# Editing an antibody Fv against an archaeal DUF2190 family protein

The target was an archaeal DUF2190 family protein: MPNRTIVLKGTGIRKERVGLGAITPGELVSINSSDQYIRHAVAQGNARKIFVVEDDLQGNDIDDDYITLNQVQANVMHSGEEVYAWLAILENVAIGAALVSAGNGQLQAYVAPVSAEGSPLYTETHDSNVIVAYALEAVDLSTSGTAKSRIEVEIA

The starting Fv, with its heavy (H:) and light (L:) chains each numbered sequentially, was: VH: EVQLVESGGGLVKPGGSLKLSCAASGFTFSNYWMSWVRQTPEKRLEWVATINKDGSNTYYLDSVKGRFTLSRDNAKNTLYLQMSSLRSEDTAMYYCARAGDFNILFGTFDYWGQGTLVTVSA VL: DIVMTQSPSSLAMSVGQKVTMNCKSSQSYPDDDDAADNLAWYQQKPGQSPKLLVYFIYQRNSGVPDRFIGSGSGTDFTLTISSAQAEDLADYFCQQRYDFSVTFGAGTKLELK

This is the structural model for those sequences.
């Protein structure tokens, strides 16, 4: 049975802000200099774990968007809590995959940098700053340029 | 500084082959989807092909499927386009392009190389 | 395939003038807000590579002056230069993606009057 809520496990901290642009439940957001929610815009950039949730007090579900300048409901999520987040189109992720911002409010797989010898390159500080969540299920969107899906994730 | 430098263009007869290269620097190459976009002599822009971060998926313009093969070498920070069975309509300036920081998927290109010219002529 | 039609094909302007150019797609996206986000505008000056100006219909790329304003919805999109400058002389291309189809318009050439 498909999930009908964005917060799957945990409580998070509910916050409300005016949103700029159209925003869909399950999107990752940041706060601009005017104290408004915007979709997180920097692919692979640092992100607070703030996810937009359904406006169920208005009778809306997870498939009902917020339009620009609406009051947007979002939760600040804690490590280990579970969220039904948007996965970027064309992604193919396995269970346990580390996920980062895709730069459009969606998540994408993190791929470690590769050295000249072909070995993965990691810095502990860099990975902890950009990883938003880990996949709890496998999802393959790579065969359709229009298929959309949320994915169950555990917040990093 | 993000830099994309294409090479491998030239003059080739119809039915011939060329391999284009794009040397990338100034960013973590393996974290970005990469594309080729070409510009015809009439100045029309045409997307050619896109490859995901680890090279496991490739996507092509229908008219080049089966003739072009896109690949990448993340250890060398290099993108490749192997072109075969070339036709006169493949004549264009070929640009290497990076997906934007705000979007890791093809279809939005925030940095472009200077291009390499491919001319297919009898 | 989606066809992107740009108008006008060329446009003459005076410095300081408001400039508007249009892009129309031959097919609306399905009822899908993410599909509308796949519209971009590029600037190409003579002898140069294209440069991303606007993505997601409205969002200016880093370093792009505030005078460049993207707008539109459905199949109709607009790039406006609120007070055009001499350095804005270029070709302008719109671009949209739907499924595995990435399509550019034929361009609008901006010239001095």
């Amino acid at each position: 049975m498909p999930n009908r809520t964005i917060v799957l496990k945990g409580t998070g901290i509910r916050k409300e802000r005016v949103g700029l642009g159209a925003i869909t439940p399950g999107e990752l957001v940041s706060i601009n200099s005017s104290d408004q929610y915007i979709r997180h815009a920097v692919a692979q950039g640092n992100a607070r774990k703030i996810f937009v949730v359904e406006d169920d007090l208005q009778g809306n579900d997870i498939d009902d968007d917020y339009i620009t300048l609406n009051q947007v409901q979002a939760n600040v999520m804690h490590s280990g809590e579970e969220v039904y987040a948007w996965l970027a189109i064309l992604e193919n992720v396995a269970i346990g995959a580390a996920l980062v911002s895709a730069g459009n409010g969606q998540l994408q797989a993190y791929v470690a940098p590769v050295s000249a010898e072909g070995s993965p390159l990691y810095t502990e500080t860099h990975d902890s700053n950009v990883i938003v969540a880990y996949a709890l299920e496998a999802v393959d969107l790579s065969t359709s340029g229009t298929a959309k899906s949320r994915i169950e994730v555990e917040i990093a | 500084e993000v830099q994309l430098v294409e090479s491998g263009g030239g003059l080739v007869k119809p039915g011939g082959s060329l391999k284009l290269s794009c040397a990338a620097s100034g960013f973590t190459f393996s974290n970005y989807w990469m594309s080729w976009v070409r510009q015809t002599p009439e100045k029309r822009l045409e997307w050619v092909a896109t490859i995901n971060k680890d090279g496991s998926n490739t996507y092509y313009l229908d008219s080049v499927k089966g003739r072009f093969t896109l690949s990448r070498d993340n250890a060398k920070n290099t993108l490749y386009l192997q072109m075969s069975s070339l036709r006169s309509e493949d004549t264009a300036m070929y640009y290497c392009a990076r997906a934007g920081d705000f979007n890791i998927l093809f279809g939005t290109f925030d940095y472009w190389g200077q291009g390499t010219l491919v001319t297919v002529s009898a | 395939d989606i066809v992107m039609t740009q108008s006008p094909s060329s446009l003459a302007m005076s410095v300081g003038q408001k400039v508007t150019m249009n892009c129309k797609s031959s097919q609306s996206y399905p009822d899908d807000d993410d599909a509308a986000d796949n519209l971009a505008w590029y600037q190409q000056k003579p002898g140069q590579s294209p440069k991303l100006l606007v993505y997601f219909i409205y969002q200016r790329n880093s370093g792009v002056p505030d005078r460049f304003i993207g707008s539109g919805s459905g199949t109709d999109f607009t790039l406006t230069i609120s007070s055009a400058q001499a350095e804005d002389l270029a070709d302008y291309f719109c671009q949209q993606r739907y499924d595995f189809s990435v399509t550019f318009g034929a361009g609008t050439k901006l010239e001095l009057k």

All structures and binding outcomes here were computed predictions, and none was checked by experiment.

## Variant 1: H:W33Q/H:L105R

In the starting Fv, the first working design, H:W33 in CDR-H1 rested against target L90, while H:L105 in CDR-H3 lay against target A88 and I89. It would seem that H:W33Q/H:L105R left predicted affinity lower.

The variant could not be placed reliably on the target, so there were no new contacts to read. Both edits put polar groups against a nonpolar stretch of loop, which probably cost hydrophobic burial, though their shares could not be separated. Neither was kept.

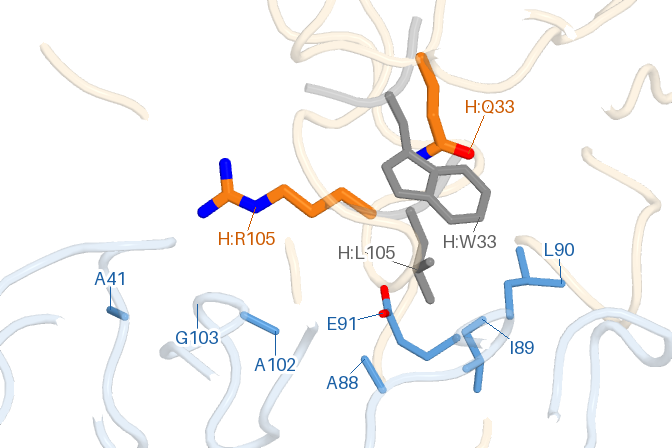
H:W33Q and H:L105R near target A88, I89 and L90, with old side chains in gray, new ones in orange and target residues in blue. In every panel, a dashed line is a polar contact in that particular model; a bond that most other predictions lack is treated as absent in the text.

## Variant 2: H:F102I/L:D99H

H:F102 in CDR-H3 only grazed target A41, A43, A102 and G103. L:D99 in CDR-L3 hydrogen-bonded to the backbone of target G145 and sat against G145 and T146. Next to the working design, the H:F102I/L:D99H variant was predicted to bind worse, and it was dropped.

No dependable binding mode emerged. Histidine is bulkier than aspartate and may have been unable to reproduce its backbone bond, although the heavy-chain edit could also have contributed.

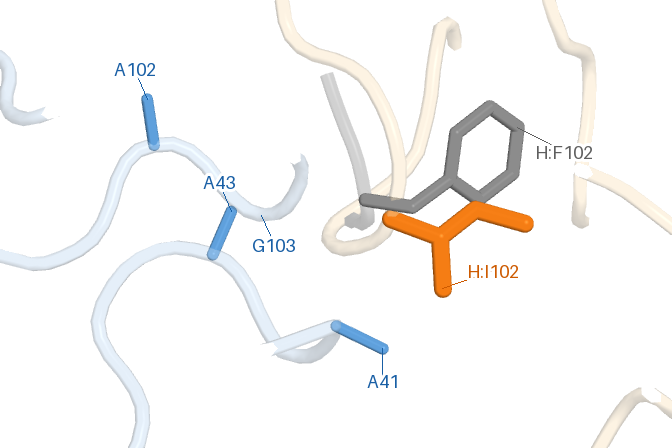
H:F102I beside target A41, A43, A102 and G103.

## Variant 3: H:N57T/H:F102K

H:N57 in CDR-H2 brushed target S142, and H:F102 had its glancing contact with the target's alanines and glycine. H:N57T/H:F102K yielded a binder expected to grip the target less firmly than the working design.

The modelled complex was too uncertain to interpret. Lysine would have brought a charge near small residues unable to compensate it, but such light original contacts gave little basis for blaming either edit. The starting Fv remained the working design.

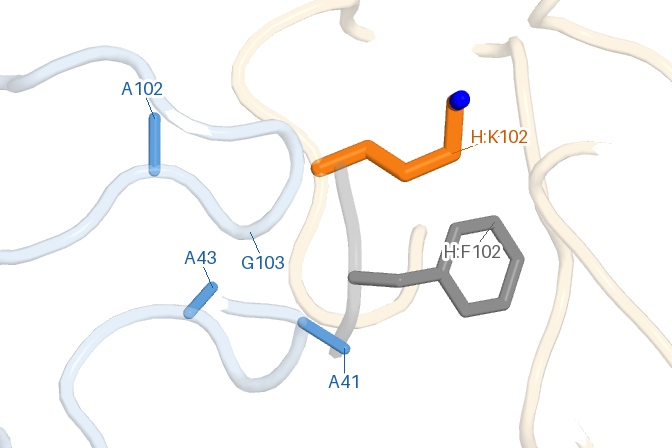
H:F102K with target A41, A43, A102 and G103.

## Variant 4: L:R97K/L:D99Y

L:R97 and L:D99 in CDR-L3 both hydrogen-bonded to the backbone of target G145. With L:R97K/L:D99Y introduced, computed affinity fell, and the pair was set aside.

The Fv had no well-defined placement. Bonds to a backbone demand precise geometry: lysine keeps arginine's charge but lacks its planar array of donors, and tyrosine replaces a short carboxylate with a long aromatic group. Either change could have loosened the hold on this loop.

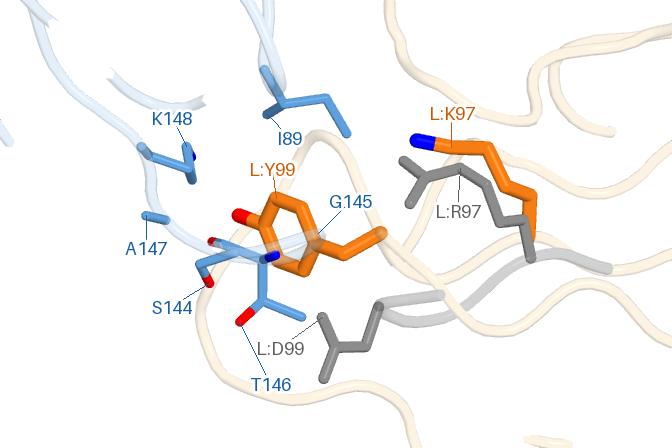
L:R97K and L:D99Y, laid onto the earlier design's pose, near target I89 and S144 through K148.

## Variant 5: L:D32Y/L:R97M

L:D32 in CDR-L1 lay against target K148 and formed a salt bridge with it, while L:R97 bonded to target G145. L:D32Y/L:R97M appeared to leave modelled affinity lower, so the working design stood.

There was no trustworthy structure to inspect. Tyrosine cannot supply the negative charge, and methionine has no side-chain hydrogen-bond donor, so the loss of either polar interaction was a plausible cause.

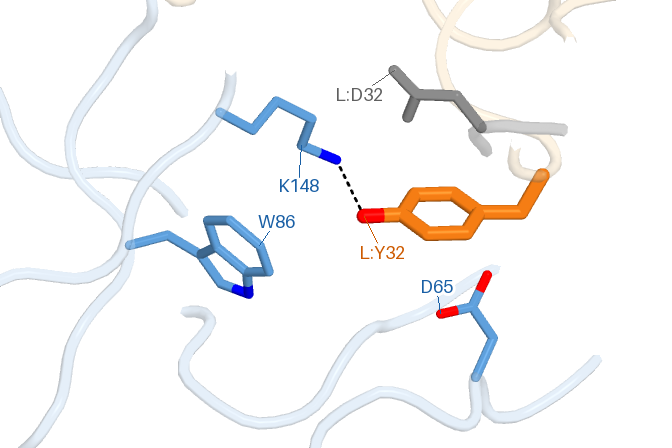
L:D32Y near target D65, W86 and K148.

## Variant 6: L:D99H

Here L:D99, the partner of target G145 and T146, was changed alone. Compared with the working design, the L:D99H variant was predicted to bind worse, and it was not kept.

Its position on the target was unresolved, but the loss could be assigned to a single edit. A compact hydrogen-bond acceptor probably suited the backbone at target G145 better than an imidazole did. This edit could have accounted for variant 2, leaving the effect of H:F102I unknown.

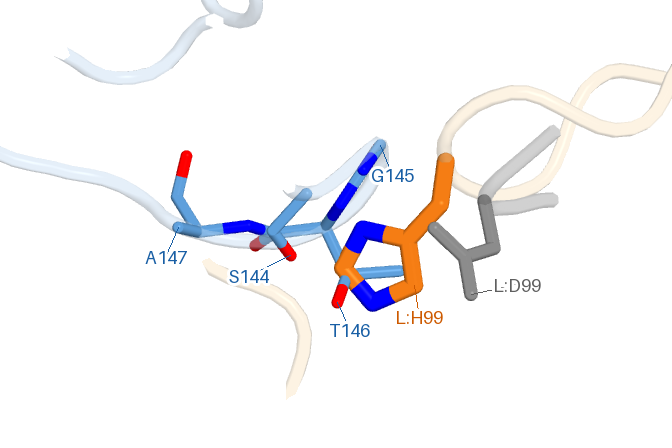
L:D99H, laid onto the earlier design's pose, beside target S144, G145, T146 and A147.

## Variant 7: L:F56H

L:F56 in CDR-L2 made only marginal contact with target R39. L:F56H yielded a binder predicted to hold the target more firmly than the working design.

The histidine made no consistent contact with the target, so direct interactions did not explain the gain. A smaller, more polar ring may simply have been easier to accommodate at the edge of the interface. L:F56H became part of the working design.

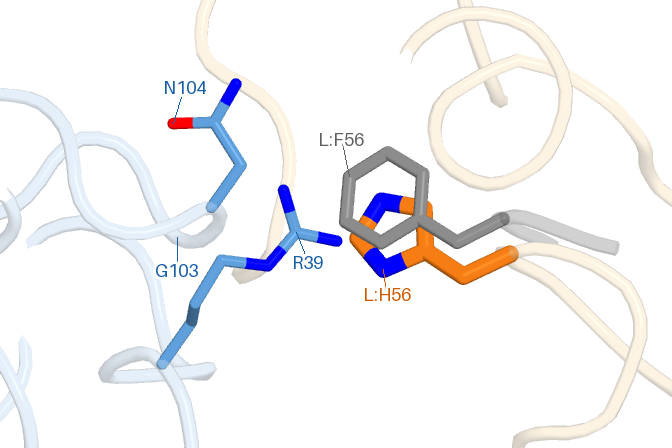
L:F56H near target R39, G103 and N104.

## Variant 8: H:K53Y

H:K53 in CDR-H2 hydrogen-bonded to target Q108 and the backbone of A109, and leaned against V111. With H:K53Y introduced, predicted affinity dropped, and the lysine stayed.

The variant settled into no reliable arrangement. Lysine probably fitted because its flexible aliphatic stem could cover the valine while its amine donated to separate acceptors. A rigid ring ending in a hydroxyl would struggle to do both.

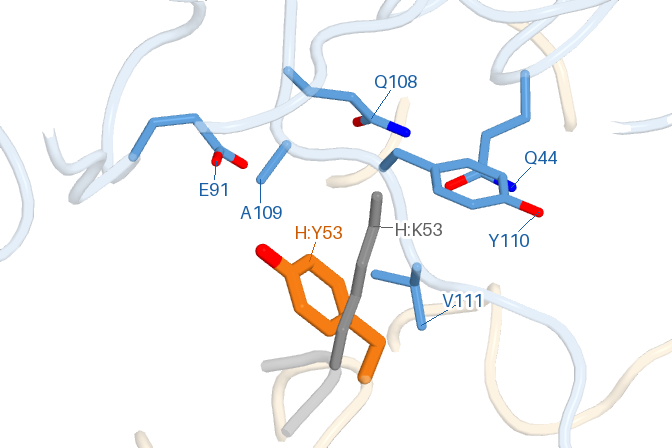
H:K53Y among target Q44, E91, Q108, A109 and V111.

## Variant 9: H:I104M/L:D37N

H:I104 in CDR-H3 sat against target Q108. L:D37 in CDR-L1 had formed a salt bridge with target R39 at the start, but had no lasting partner in the working design. It would seem that H:I104M/L:D37N left computed affinity higher, and both edits were carried forward.

Neither new side chain engaged the target consistently. Elsewhere, H:D54 came to rest against target V111, and L:D34 lost its salt bridge to target K148. This suggested a shift in seating that favored CDR-H2, but neither edit could be credited alone.

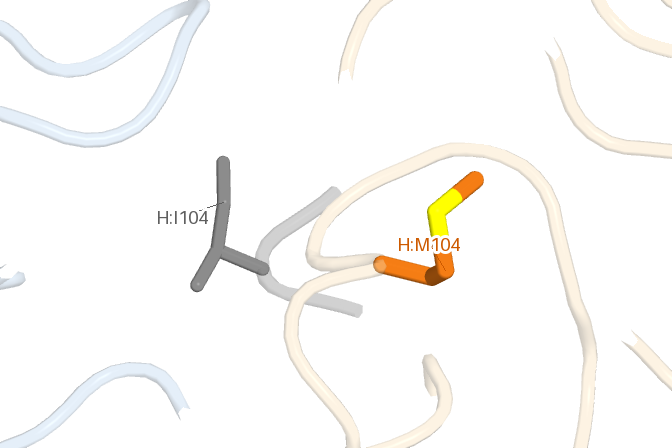
H:I104M, with the old binder laid onto the new pose and no target residue close enough to draw.

## Variant 10: H:N31D/L:R97W

H:N31 in CDR-H1 lay against target Q44, and L:R97 still bonded to the backbone of target G145. Next to the working design, the H:N31D/L:R97W variant was predicted to bind far worse and was discarded.

No credible complex was obtained. A bulky indole may have disrupted the fit of CDR-L3, while aspartate may have paid a desolvation cost beside the neutral glutamine. The large loss could have come from either or both.

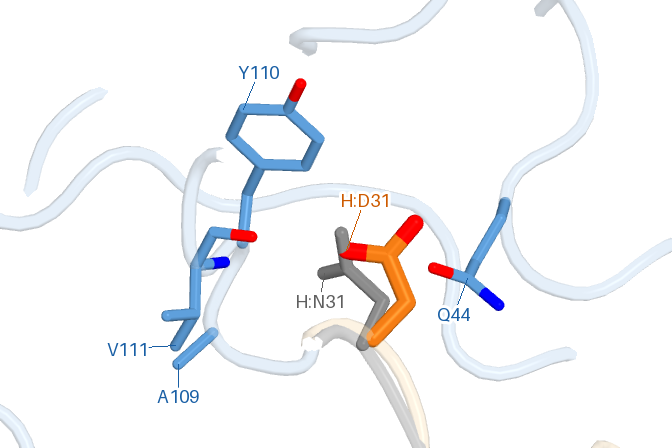
H:N31D, laid onto the earlier design's pose, near target Q44, A109, Y110 and V111.

## Variant 11: H:S30T/L:D33F

H:S30 in CDR-H1 hydrogen-bonded to the backbone of target V111 and A112, while L:D33 in CDR-L1 skimmed target Q106 and K148. H:S30T/L:D33F gave a binder modelled to grip less firmly than the working design, and it was not retained.

H:T30 touched target P113 but no longer made the backbone bonds. L:F33 settled against target W86, Q106 and K148, and L:D31 gained a salt bridge to K148. One reading was that the added light-chain contacts could not repay the lost serine bonds, though the phenylalanine may have carried its own cost.

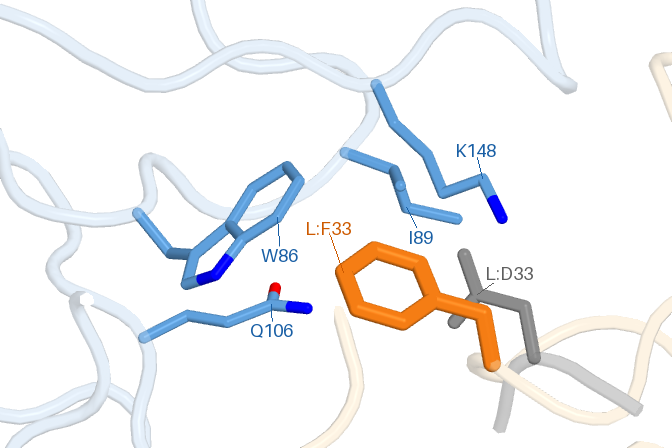
L:D33F among target W86, I89, Q106 and K148.

## Variant 12: L:Q59E/L:F100L

L:Q59 in CDR-L2 had no persistent target contact, whereas L:F100 in CDR-L3 lay across target L90, T143, S144 and G145. With L:Q59E/L:F100L introduced, predicted affinity rose, and both edits joined the working design.

L:E59 likewise found no regular partner, and L:L100 only brushed target L90, T143 and G145. Meanwhile, H:Y59 gained close packing with target S142. The smaller leucine may have let that loop settle toward CDR-H2, though a longer-range electrostatic effect of the glutamate was also possible.

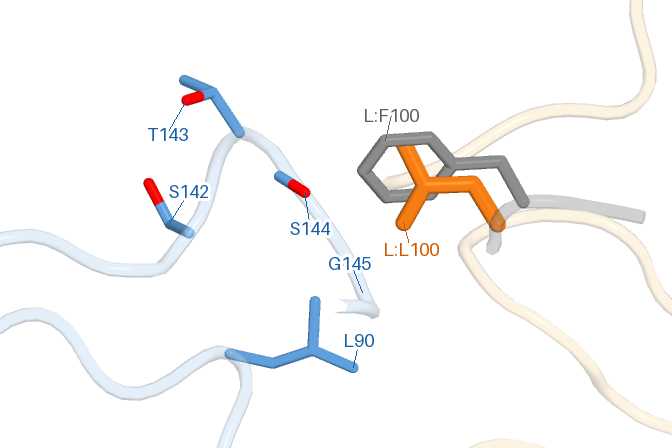
L:F100L beside target L90 and S142 through G145.

## Variant 13: H:F102P/L:D99H

By this point H:F102 had no stable contact with the target, while L:D99 still bonded to the backbone of target G145 and touched T146. H:F102P/L:D99H appeared to leave predicted affinity far lower, and the pair was rejected.

The binding geometry could not be established. L:D99H had already been unfavorable alone, and proline may have added to the damage by constraining the CDR-H3 backbone. The working design had changed since variant 6, however, so the larger loss could not be pinned on proline.

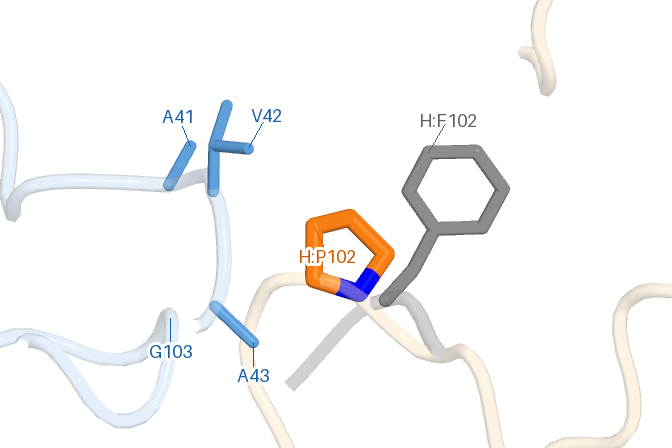
H:F102P near target A41, V42, A43 and G103.

## Variant 14: H:N103I/L:D34N

H:N103 in CDR-H3 lightly touched target A43, A102, G103 and N104, and L:D34 in CDR-L1 hydrogen-bonded to target N104. Against the working design, the H:N103I/L:D34N variant was computed to bind worse, and neither edit was kept.

Both replacements failed to maintain contact with the target. An amide is generally a weaker acceptor than a carboxylate, which may explain the lost bond, and branched isoleucine may have fitted poorly beside the same loop.

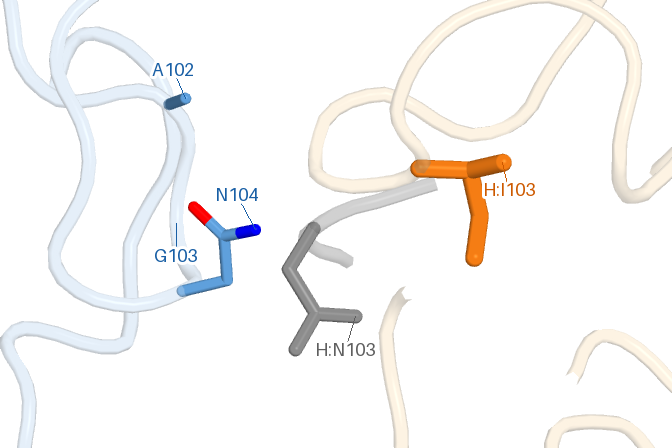
H:N103I with target A102, G103 and N104.

## Variant 15: H:N57I/L:R97S

H:N57 grazed target N92 and S142, and L:R97 now had only slight contact with target I89 and G145. H:N57I/L:R97S yielded a binder expected to grip far less firmly, leaving the working design unchanged.

The variant had no convincing placement, and the faint original contacts did not explain so large a loss. L:R97 may have helped support the shape of CDR-L3, or isoleucine may have been ill suited to its polar neighbors.

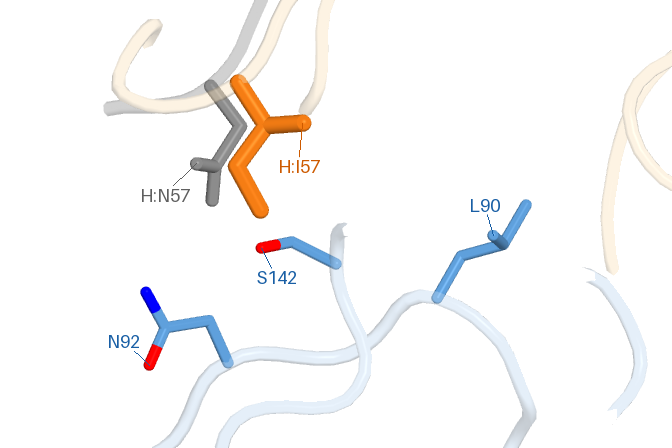
H:N57I near target L90, N92 and S142.

## The final design: H:I104M/L:D37N/L:F56H/L:Q59E/L:F100L

The best design overall was variant 12, which included the edits from variants 7 and 9: VH: EVQLVESGGGLVKPGGSLKLSCAASGFTFSNYWMSWVRQTPEKRLEWVATINKDGSNTYYLDSVKGRFTLSRDNAKNTLYLQMSSLRSEDTAMYYCARAGDFNMLFGTFDYWGQGTLVTVSA VL: DIVMTQSPSSLAMSVGQKVTMNCKSSQSYPDDDDAANNLAWYQQKPGQSPKLLVYHIYERNSGVPDRFIGSGSGTDFTLTISSAQAEDLADYFCQQRYDLSVTFGAGTKLELK

It was predicted to bind far better than the starting Fv, although its modelled interface was only moderately certain. None of the new side chains was a principal contact, suggesting that they acted indirectly.

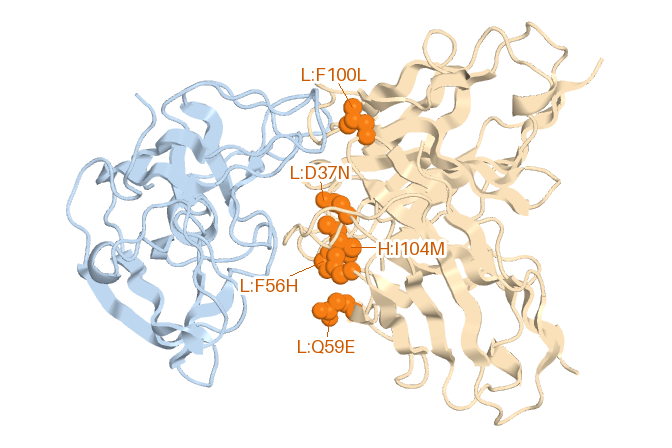
The whole final complex, with the target in pale blue, the binder in pale orange and side chains changed from the start as orange spheres.

## What this target wanted from a binder

The predictions favored aromatic cover for target L90, supplied by H:W33, H:Y59 and H:F106, with H:Y59 also bonding to the backbone of target S142. Along target Q108 to V111, they favored a long, flexible donor at H:K53, with the small hydroxyl of H:S30 reaching the backbone. Around these, H:D54, H:N31 and H:T28 met target V111, Q44 and P113, respectively, and framework residues H:N74 and H:A75 met target V114 and A116.

On the light chain, the preferred design kept short carboxylates at L:D99, for the backbone of target G145, and at L:D34, for target N104, with the ring of L:Y98 against target T146. Histidine was favored over phenylalanine at L:56, and leucine at L:100 did well alongside L:Q59E. The starting salt bridges to target R39 and K148 were absent from the final model.

The clearest changes to avoid were the rings tried alone, H:K53Y and L:D99H. Every variant altering L:R97, H:F102 or H:N57 also lost predicted affinity, as did the one making H:W33 and H:L105 polar, though all of these were paired edits. Overall, the predictions favored preserving the nonpolar cover of target L90 and the backbone bonds of H:S30, H:K53 and L:D99, while adjusting the residues around them.